Side-chain swaps in a nanobody against an RlpA-like protein

The target is an RlpA-like protein double-psi beta-barrel domain-containing protein from Actinomycetes.

Target sequence: MACGSTSLWAGETTWFCCGSAWGPCGSAGGGACGTCNSSAHQAAWPNASQSCWNITRPDLCGENMARRGCGSVMNVKHQCSGATVCVTVSDCGPRTQSFCGESTCCNGACRTNRVIDLTPAAFSAIGNLSSGKLPVYIYE

Starting nanobody, numbered sequentially along its chain: QVQLVESGGGLVQAEGSLRLSCLVSGDIYNVAYMGWYRQAPGKQREFVARIFGDGGINYADSVRGRFTISKDNSKKTLYLQMGSLQPEDTAVYYCRLLSDGNYWGQGTQVTVSS

In silico complex, binder last:
Amino acid sequence: MACGSTSLWAGETTWFCCGSAWGPCGSAGGGACGTCNSSAHQAAWPNASQSCWNITRPDLCGENMARRGCGSVMNVKHQCSGATVCVTVSDCGPRTQSFCGESTCCNGACRTNRVIDLTPAAFSAIGNLSSGKLPVYIYE
Amino acid sequence: QVQLVESGGGLVQAEGSLRLSCLVSGDIYNVAYMGWYRQAPGKQREFVARIFGDGGINYADSVRGRFTISKDNSKKTLYLQMGSLQPEDTAVYYCRLLSDGNYWGQGTQVTVSS
């Protein structure tokens, strides 16, 4: 399926490694959707499946995160540079208990929500891993 | 300090139209989105429509096709054009701005009579 252009959300992305409880970041590992691959363009979405309930935040600054299940395709665009990456949902996340008011915007401080984690491969396609967080628009 | 002031609410007959306005005052930085929410008596506040910083728009299913959100940056005003109004649209309508802070207006009453 082609990477979409219909607006879904705006917020911050972070990056994560697909991995197991036993080790550091690997190229492949377990996730809430079965296998995920840190070298593939994949993402963790807060409401990806029923198993996300411990990290799913239905009240994200007054918003419920819609279900977008395993295998869902999203287009993630850096707000500042316009760089994009097409990702497939393969895990639950991010953990977002206090994310309202995080301050990553192109031109200074803003209150945004941390709303998606990208694999290192996907994150690197739109920004530098050392940045940790990027301001993004998300499309489907 | 940032303030949001809604106007344009009132009493209207079913199938009628209203246009809500939300005037934003104060210094605004880094807008993530602006939007409209509503709360009917005895119900939880619900999402109606939002417009993102890139111009993308998102509607609740219950209003898609009947309501139109827009903004005029020069007037610092967010609009909600409501058409084909039904009694179930009766609620207090709130404007929201998510930017350098999370701001809400005081609300404007919309009442749709049969």
């Amino acid at each position: 399926m082609a990477c979409g252009s219909t607006s879904l959300w705006a917020g911050e992305t972070t990056w994560f490694c697909c991995g197991s409880a036993w080790g550091p970041c690997g190229s492949a590992g377990g996730g809430a959707c079965g296998t995920c691959n840190s070298s593939a363009h994949q993402a963790a979405w807060p409401n990806a499946s029923q198993s996300c309930w411990n990290i799913t935040r239905p009240d994200l600054c007054g918003e419920n995160m819609a279900r977008r299940g395993c295998g869902s395709v999203m287009n993630v665009k850096h707000q500042c540079s316009g760089a994009t990456v097409c990702v497939t949902v393969s895990d639950c996340g991010p953990r977002t208990q206090s994310f309202c008011g995080e301050s990553t915007c192109c031109n200074g401080a803003c209150r945004t929500n941390r709303v998606i984690d990208l694999t290192p491969a996907a994150f690197s396609a739109i920004g530098n891993l050392s940045s940790g967080k990027l301001p993004v628009y998300i499309y489907e | 300090q940032v303030q949001l002031v809604e106007s344009g609410g009132g009493l209207v007959q079913a199938e009628g139209s209203l246009r809500l306005s939300c005037l934003v005052s104060g210094d605004i930085y880094n807008v993530a989105y602006m939007g409209w929410y509503r709360q009917a008596p005895g119900k939880q506040r619900e999402f109606v429509a939002r417009i993102f910083g890139d111009g993308g728009i998102n509607y609740a299913d219950s209003v898609r096709g009947r309501f139109t959100i827009s903004k005029d940056n020069s007037k610092k005003t967010l609009y909600l054009q409501m058409g084909s109004l039904q009694p179930e649209d009766t609620a207090v309508y709130y404007c929201r701005l998510l930017s350098d802070g999370n701001y809400w207006g005081q609300g404007t009453q919309v009442t749709v009579s049969s």

All structures and binding outcomes here come from computation, not from measurement.

1. Q: What affinity change is expected from swapping the binder's Gly101 to Arg?

A: None to speak of. This CDR3 glycine has no lasting contact with the target, and the arginine only grazes target Arg111, apparently too little to matter. The starting design remains the reference, the best so far, on which each swap is made.

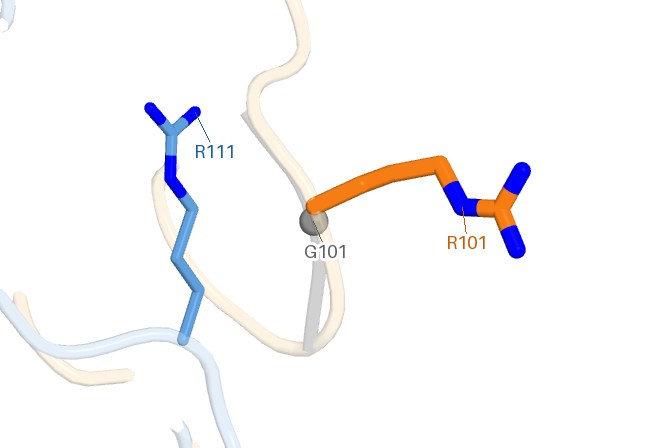
Gly101 to Arg beside target Arg111, with the old residue in gray, the new side chain in orange and the target in blue. Dashes in these pictures mark polar contacts in a single prediction; the text follows the consensus of the predictions, so the two can differ.

2. Q: Is it correct to say that swapping Ser99 to Glu improves on the reference in predicted binding?

A: No, performance is on par. Neither residue engages the target steadily from this CDR3 position. The neighboring binder Leu98 comes to rest against target Asn113, without evident benefit, and the reference stands.

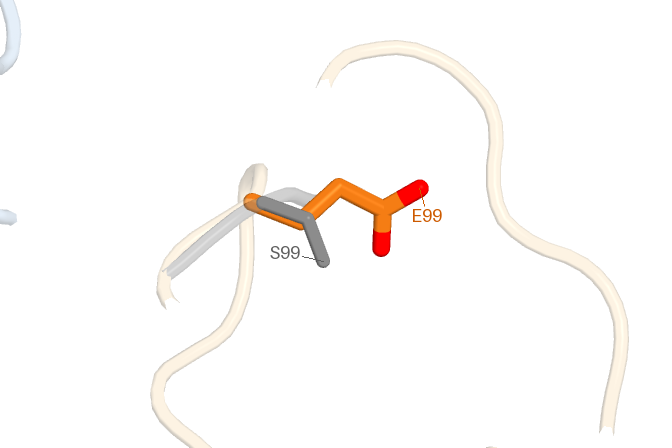
Ser99 to Glu, with the old binder laid onto the new pose and no target residue near enough to draw.

3. Q: How does Tyr33 to Phe rate: helpful, harmful or neutral?

A: Helpful, by prediction. The CDR1 tyrosine hydrogen-bonds to target Glu63. Without its hydroxyl, the ring lies against target Trp9 instead, and binder Trp104 gains contact with target Gly62. Nonpolar contact between the rings seems to be worth more here than the hydrogen bond. This design becomes the reference.

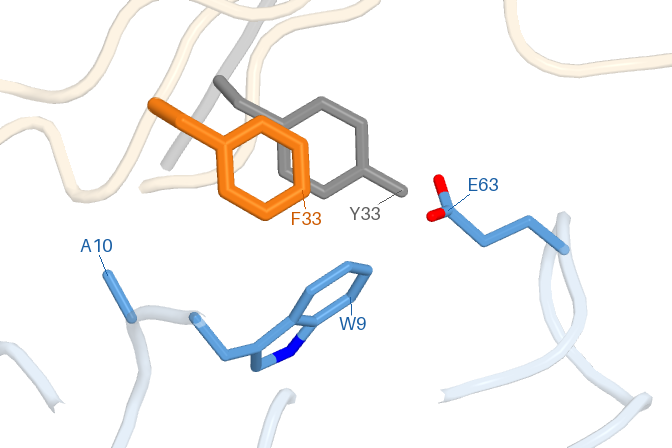
Tyr33 to Phe, with target Trp9, Ala10 and Glu63.

4. Q: How would Phe33 to Ser change the interaction with the target?

A: It is predicted to weaken it. The small, polar serine loses the contact with target Trp9, and the binder shifts. Binder Phe52 now meets target Tyr137, and binder Ser99 makes a backbone-to-backbone hydrogen bond with target Arg111, but these apparently cannot make up for the missing ring. Phe33 stays.

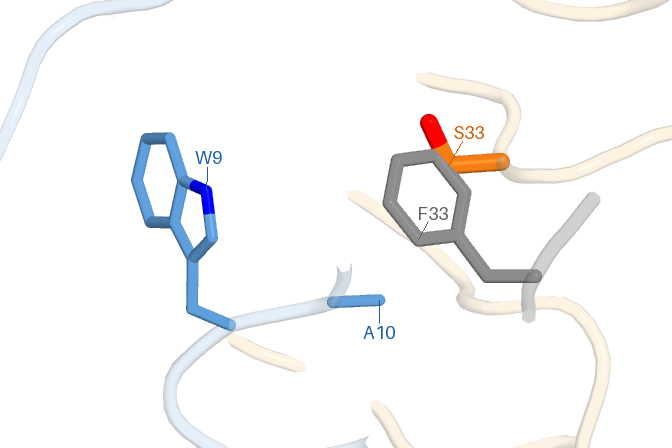
Phe33 to Ser, with target Trp9 and Ala10.

5. Q: What is the expected affinity change for the Gly56 to Arg design?

A: A large decrease. Gly56, in CDR2, only brushes target Ser7, yet with arginine the binder cannot be reliably placed on the target. There may be no room for a long side chain, or the loop may need glycine's backbone freedom; the contacts do not settle it. The swap is dropped.

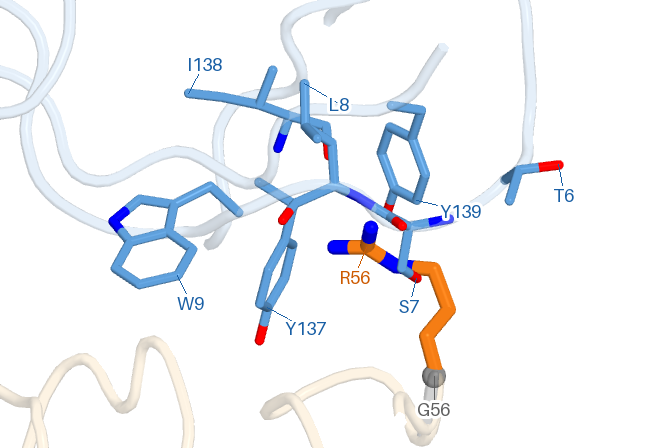
Gly56 to Arg laid onto the earlier design's pose, near target Thr6 through Trp9 and Tyr137 through Tyr139.

6. Q: Does the Phe52 to Ala design outperform the reference in modelled binding?

A: No, it falls far short. From CDR2, the phenylalanine covers target Ser7, Leu8, Trp9 and Ala10, a continuous stretch of strand. With alanine, no convincing binding arrangement emerges, probably because a methyl group cannot replace so broad a nonpolar surface. The reference keeps Phe52.

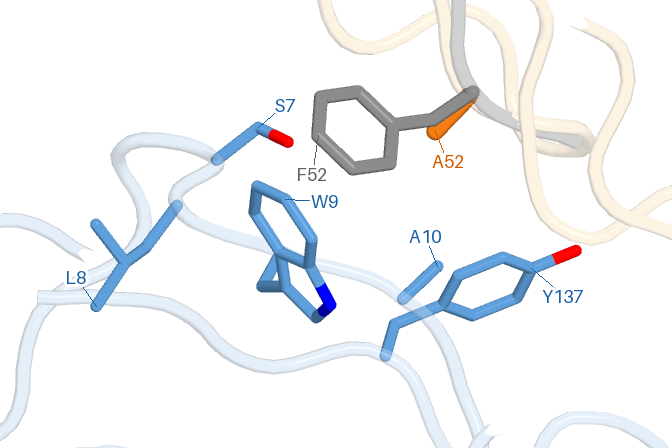
Phe52 to Ala, with target Ser7 through Ala10 and Tyr137.

7. Q: Does Leu98 to Asn help, hurt or make no difference?

A: It helps predicted binding. The CDR3 leucine simply leans on target Asn113, whereas asparagine forms a hydrogen bond with it. The two side chains are similar in size, so the gain plausibly comes from giving the target's amide a polar partner. Asn98 is carried forward.

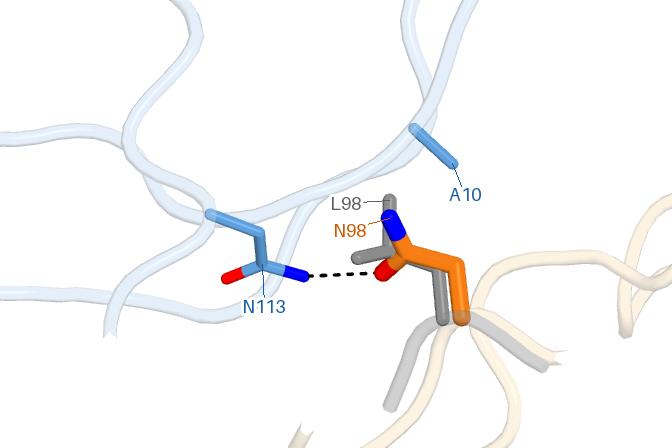
Leu98 to Asn, with target Ala10 and Asn113.

8. Q: What would Ala32 to Phe do to the interaction?

A: It would strengthen it, as computed. In CDR1, alanine reaches only target Ala10. Phenylalanine keeps that contact and extends over target Gly11, Glu12, Gln79, Asn113 and Pro135, while the backbone of binder Val31 gains a hydrogen bond to target Gln79. The ring appears to fill space that alanine leaves empty. Phe32 joins the reference.

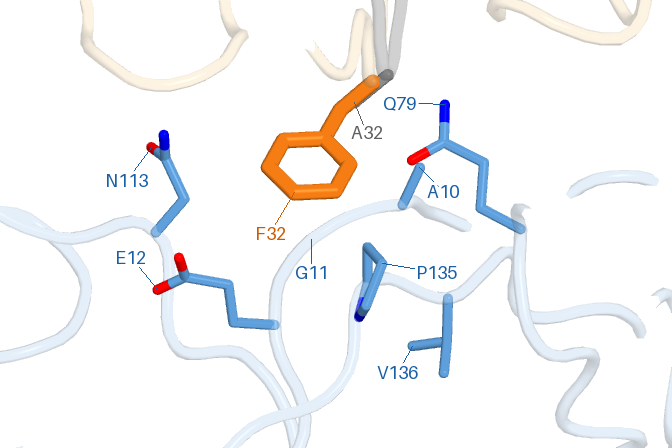
Ala32 to Phe, with target Ala10 through Glu12, Gln79, Asn113, Pro135 and Val136.

9. Q: On the current reference, what affinity change is expected from Gly101 to Arg?

A: An increase. Glycine just skims target Cys110 and Asn113, while arginine lies against target Arg111, and binder Tyr37 picks up contact with target Cys61. Two positive charges end up close together, but arginines can stack their flat ends, which may offset the repulsion. The same swap is neutral in design 1, so the swaps adopted since perhaps position the loop to use it. Arg101 is kept.

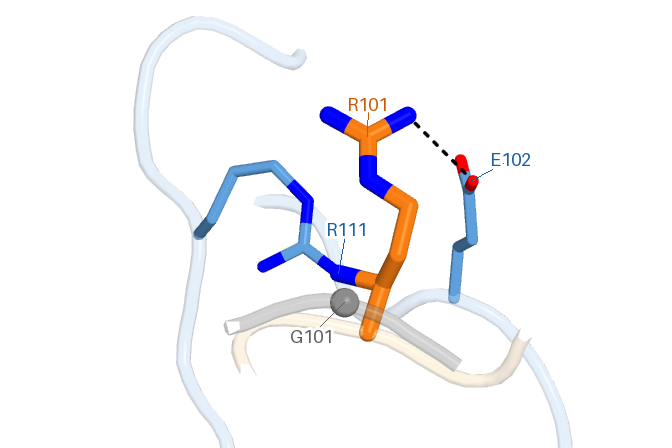
Gly101 to Arg, with the old binder laid onto the new pose, beside target Glu102 and Arg111.

10. Q: Is it fair to say that Phe32 to Leu beats the reference in predicted binding?

A: No, it does far worse. Leucine retains target Ala10, Gly11 and Asn113 but misses Glu12 and Pro135. The binder moves, losing its Val31 hydrogen bond to target Gln79, its Tyr37 contact with target Cys61 and its Phe47 contact with target Glu63. Being hydrophobic seems insufficient without the ring's reach and flat shape. Phe32 remains.

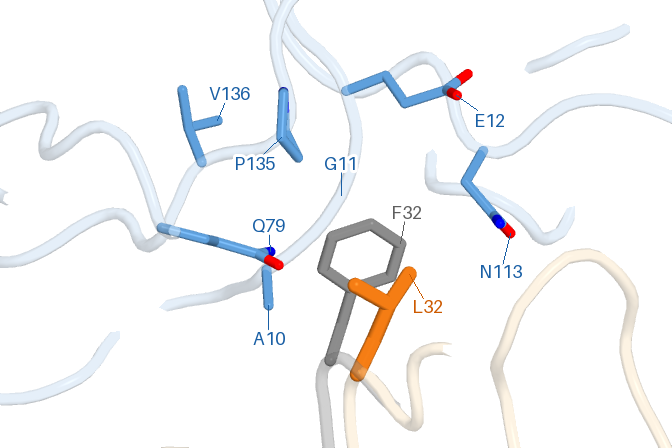
Phe32 to Leu, with target residues including Ala10, Gly11, Glu12, Asn113 and Pro135.

11. Q: How should we rate Phe33 to Glu: helps, hurts or neutral?

A: It hurts predicted binding badly. Phenylalanine rests on target Trp9, whereas glutamate leaves the binder without a dependable placement. The swap removes the ring and may also put a negative charge near target Glu63, which could explain why it costs more than serine does. The reference is unchanged.

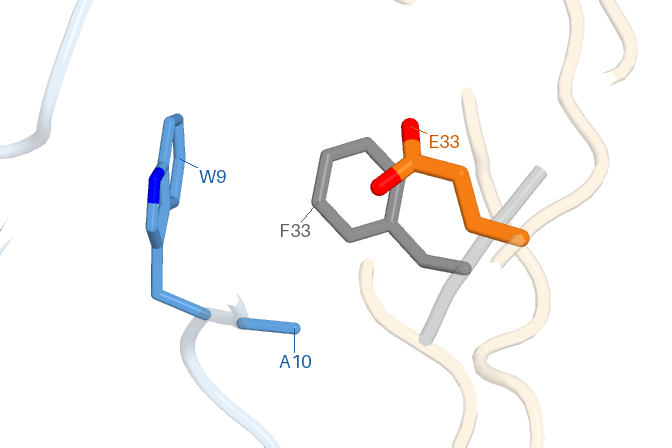
Phe33 to Glu, with target Trp9 and Ala10.

12. Q: How would Phe32 to Val alter the interaction with the target?

A: It would greatly weaken the modelled interaction. Of the ring's partners, valine holds only target Ala10. The binder shifts, and its Val31, Tyr37 and Phe47 lose the same contacts as with leucine. A short, branched side chain presumably cannot span the surface out to target Pro135. The swap is discarded.

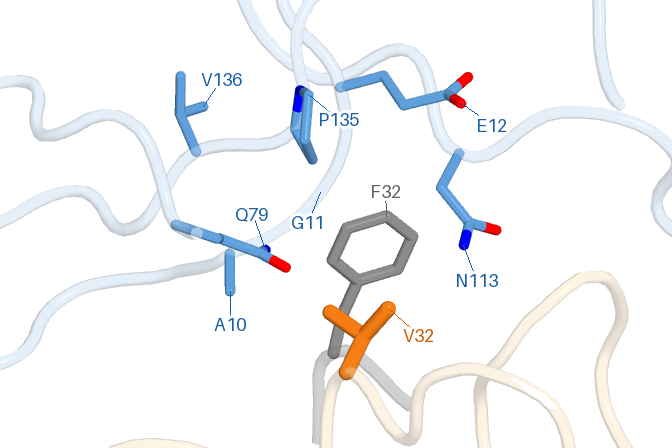
Phe32 to Val, with target residues including Ala10, Glu12, Gln79, Asn113 and Pro135.

13. Q: What change in affinity should we expect from Arg50 to Gly?

A: A steep predicted drop. This CDR2 arginine both lies against target Trp9 and forms a salt bridge with target Glu63. Glycine has no side chain for either role, which likely explains why no trustworthy bound arrangement is found. Arg50 is retained.

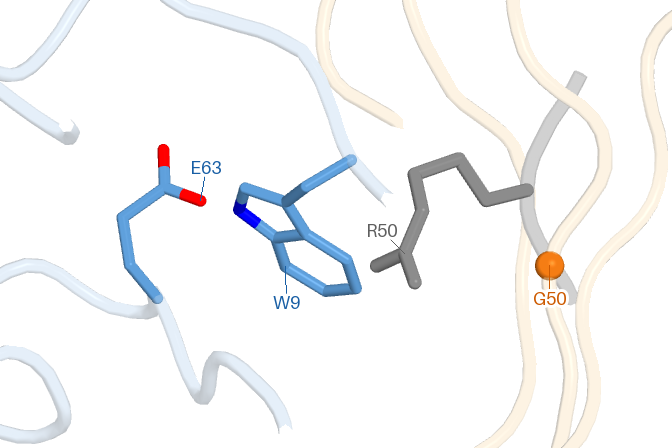
Arg50 to Gly, with target Trp9 and Glu63.

14. Q: Is the Arg96 to Tyr design predicted to bind better than the reference?

A: No, it underperforms by a wide margin. From CDR3, Arg96 makes its own salt bridge with target Glu63. The uncharged tyrosine finds no stable partner, and binder Tyr37 loses contact with target Cys61. This suggests that Arg50 alone does not satisfy the target's glutamate. Arg96 stays.

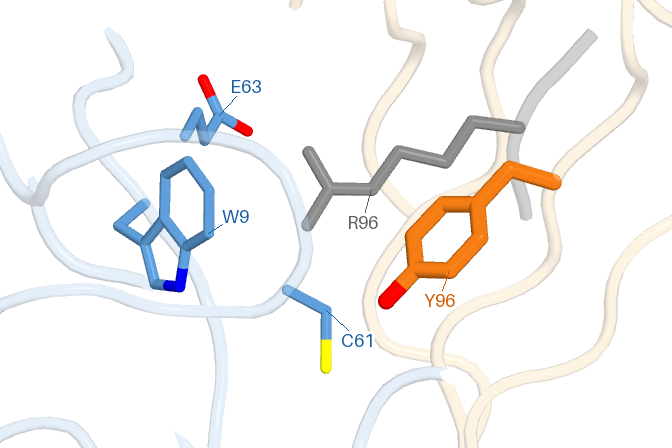
Arg96 to Tyr, with target Trp9, Cys61 and Glu63.

15. Q: How would Phe32 to Lys affect the interaction?

A: It is expected to weaken it severely. Lysine touches target Ala10 and Gly11 but gives up Glu12, Asn113 and Pro135. Elsewhere, binder Tyr37 no longer sits against target Cys61 and Glu63, and binder Arg96 loses its salt bridge. A flexible, charged chain seems a poor substitute for a ring that may help seat the whole binder. The reference keeps Phe32.

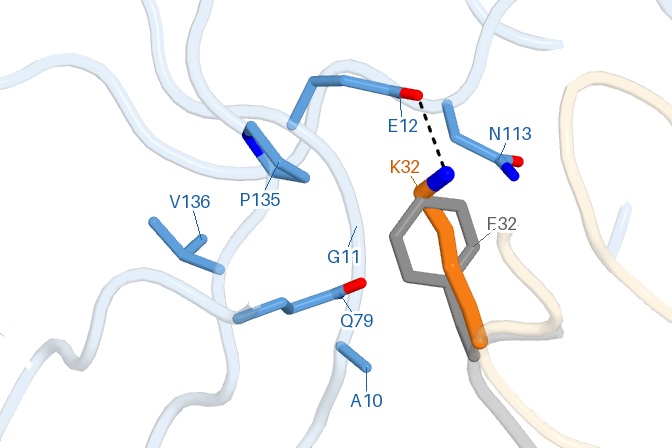
Phe32 to Lys, with target residues including Ala10 through Glu12, Asn113 and Pro135.

The best overall is design 9, which combines Ala32 to Phe, Tyr33 to Phe, Leu98 to Asn and Gly101 to Arg. It is predicted to bind far better than the starting nanobody, with a confidently modelled interface.

Its sequence: QVQLVESGGGLVQAEGSLRLSCLVSGDIYNVFFMGWYRQAPGKQREFVARIFGDGGINYADSVRGRFTISKDNSKKTLYLQMGSLQPEDTAVYYCRLNSDRNYWGQGTQVTVSS

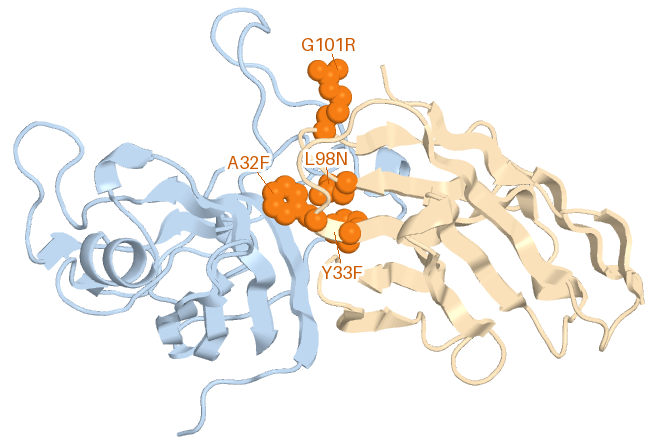
The whole final complex, with the target in pale blue, the binder in pale orange and the side chains that differ from the start as orange spheres.

What, then, does this target want from a binder? The predictions favor aromatic rings along the target strand from Ser7 to Glu12. Binder Phe52 covers its first part, Phe33 meets target Trp9, and Phe32 spans from the strand to target Asn113 and Pro135. They also favor positive charge around target Glu63, supplied by binder Arg50 and Arg96 and supported by a hydrogen bond from framework Tyr37.

In CDR3, the predictions prefer a hydrogen-bonding asparagine over leucine at position 98, facing target Asn113. Arginine at 101, against target Arg111, pays off with the other three swaps in place. Binder Asp54 also hydrogen-bonds to target Tyr137 and Tyr139, though no swap tests its importance.

The predictions argue against trading the rings at binder positions 32, 33 and 52 for small, aliphatic or charged side chains, against removing either arginine that pairs with target Glu63, and against a bulky residue such as arginine in place of binder Gly56.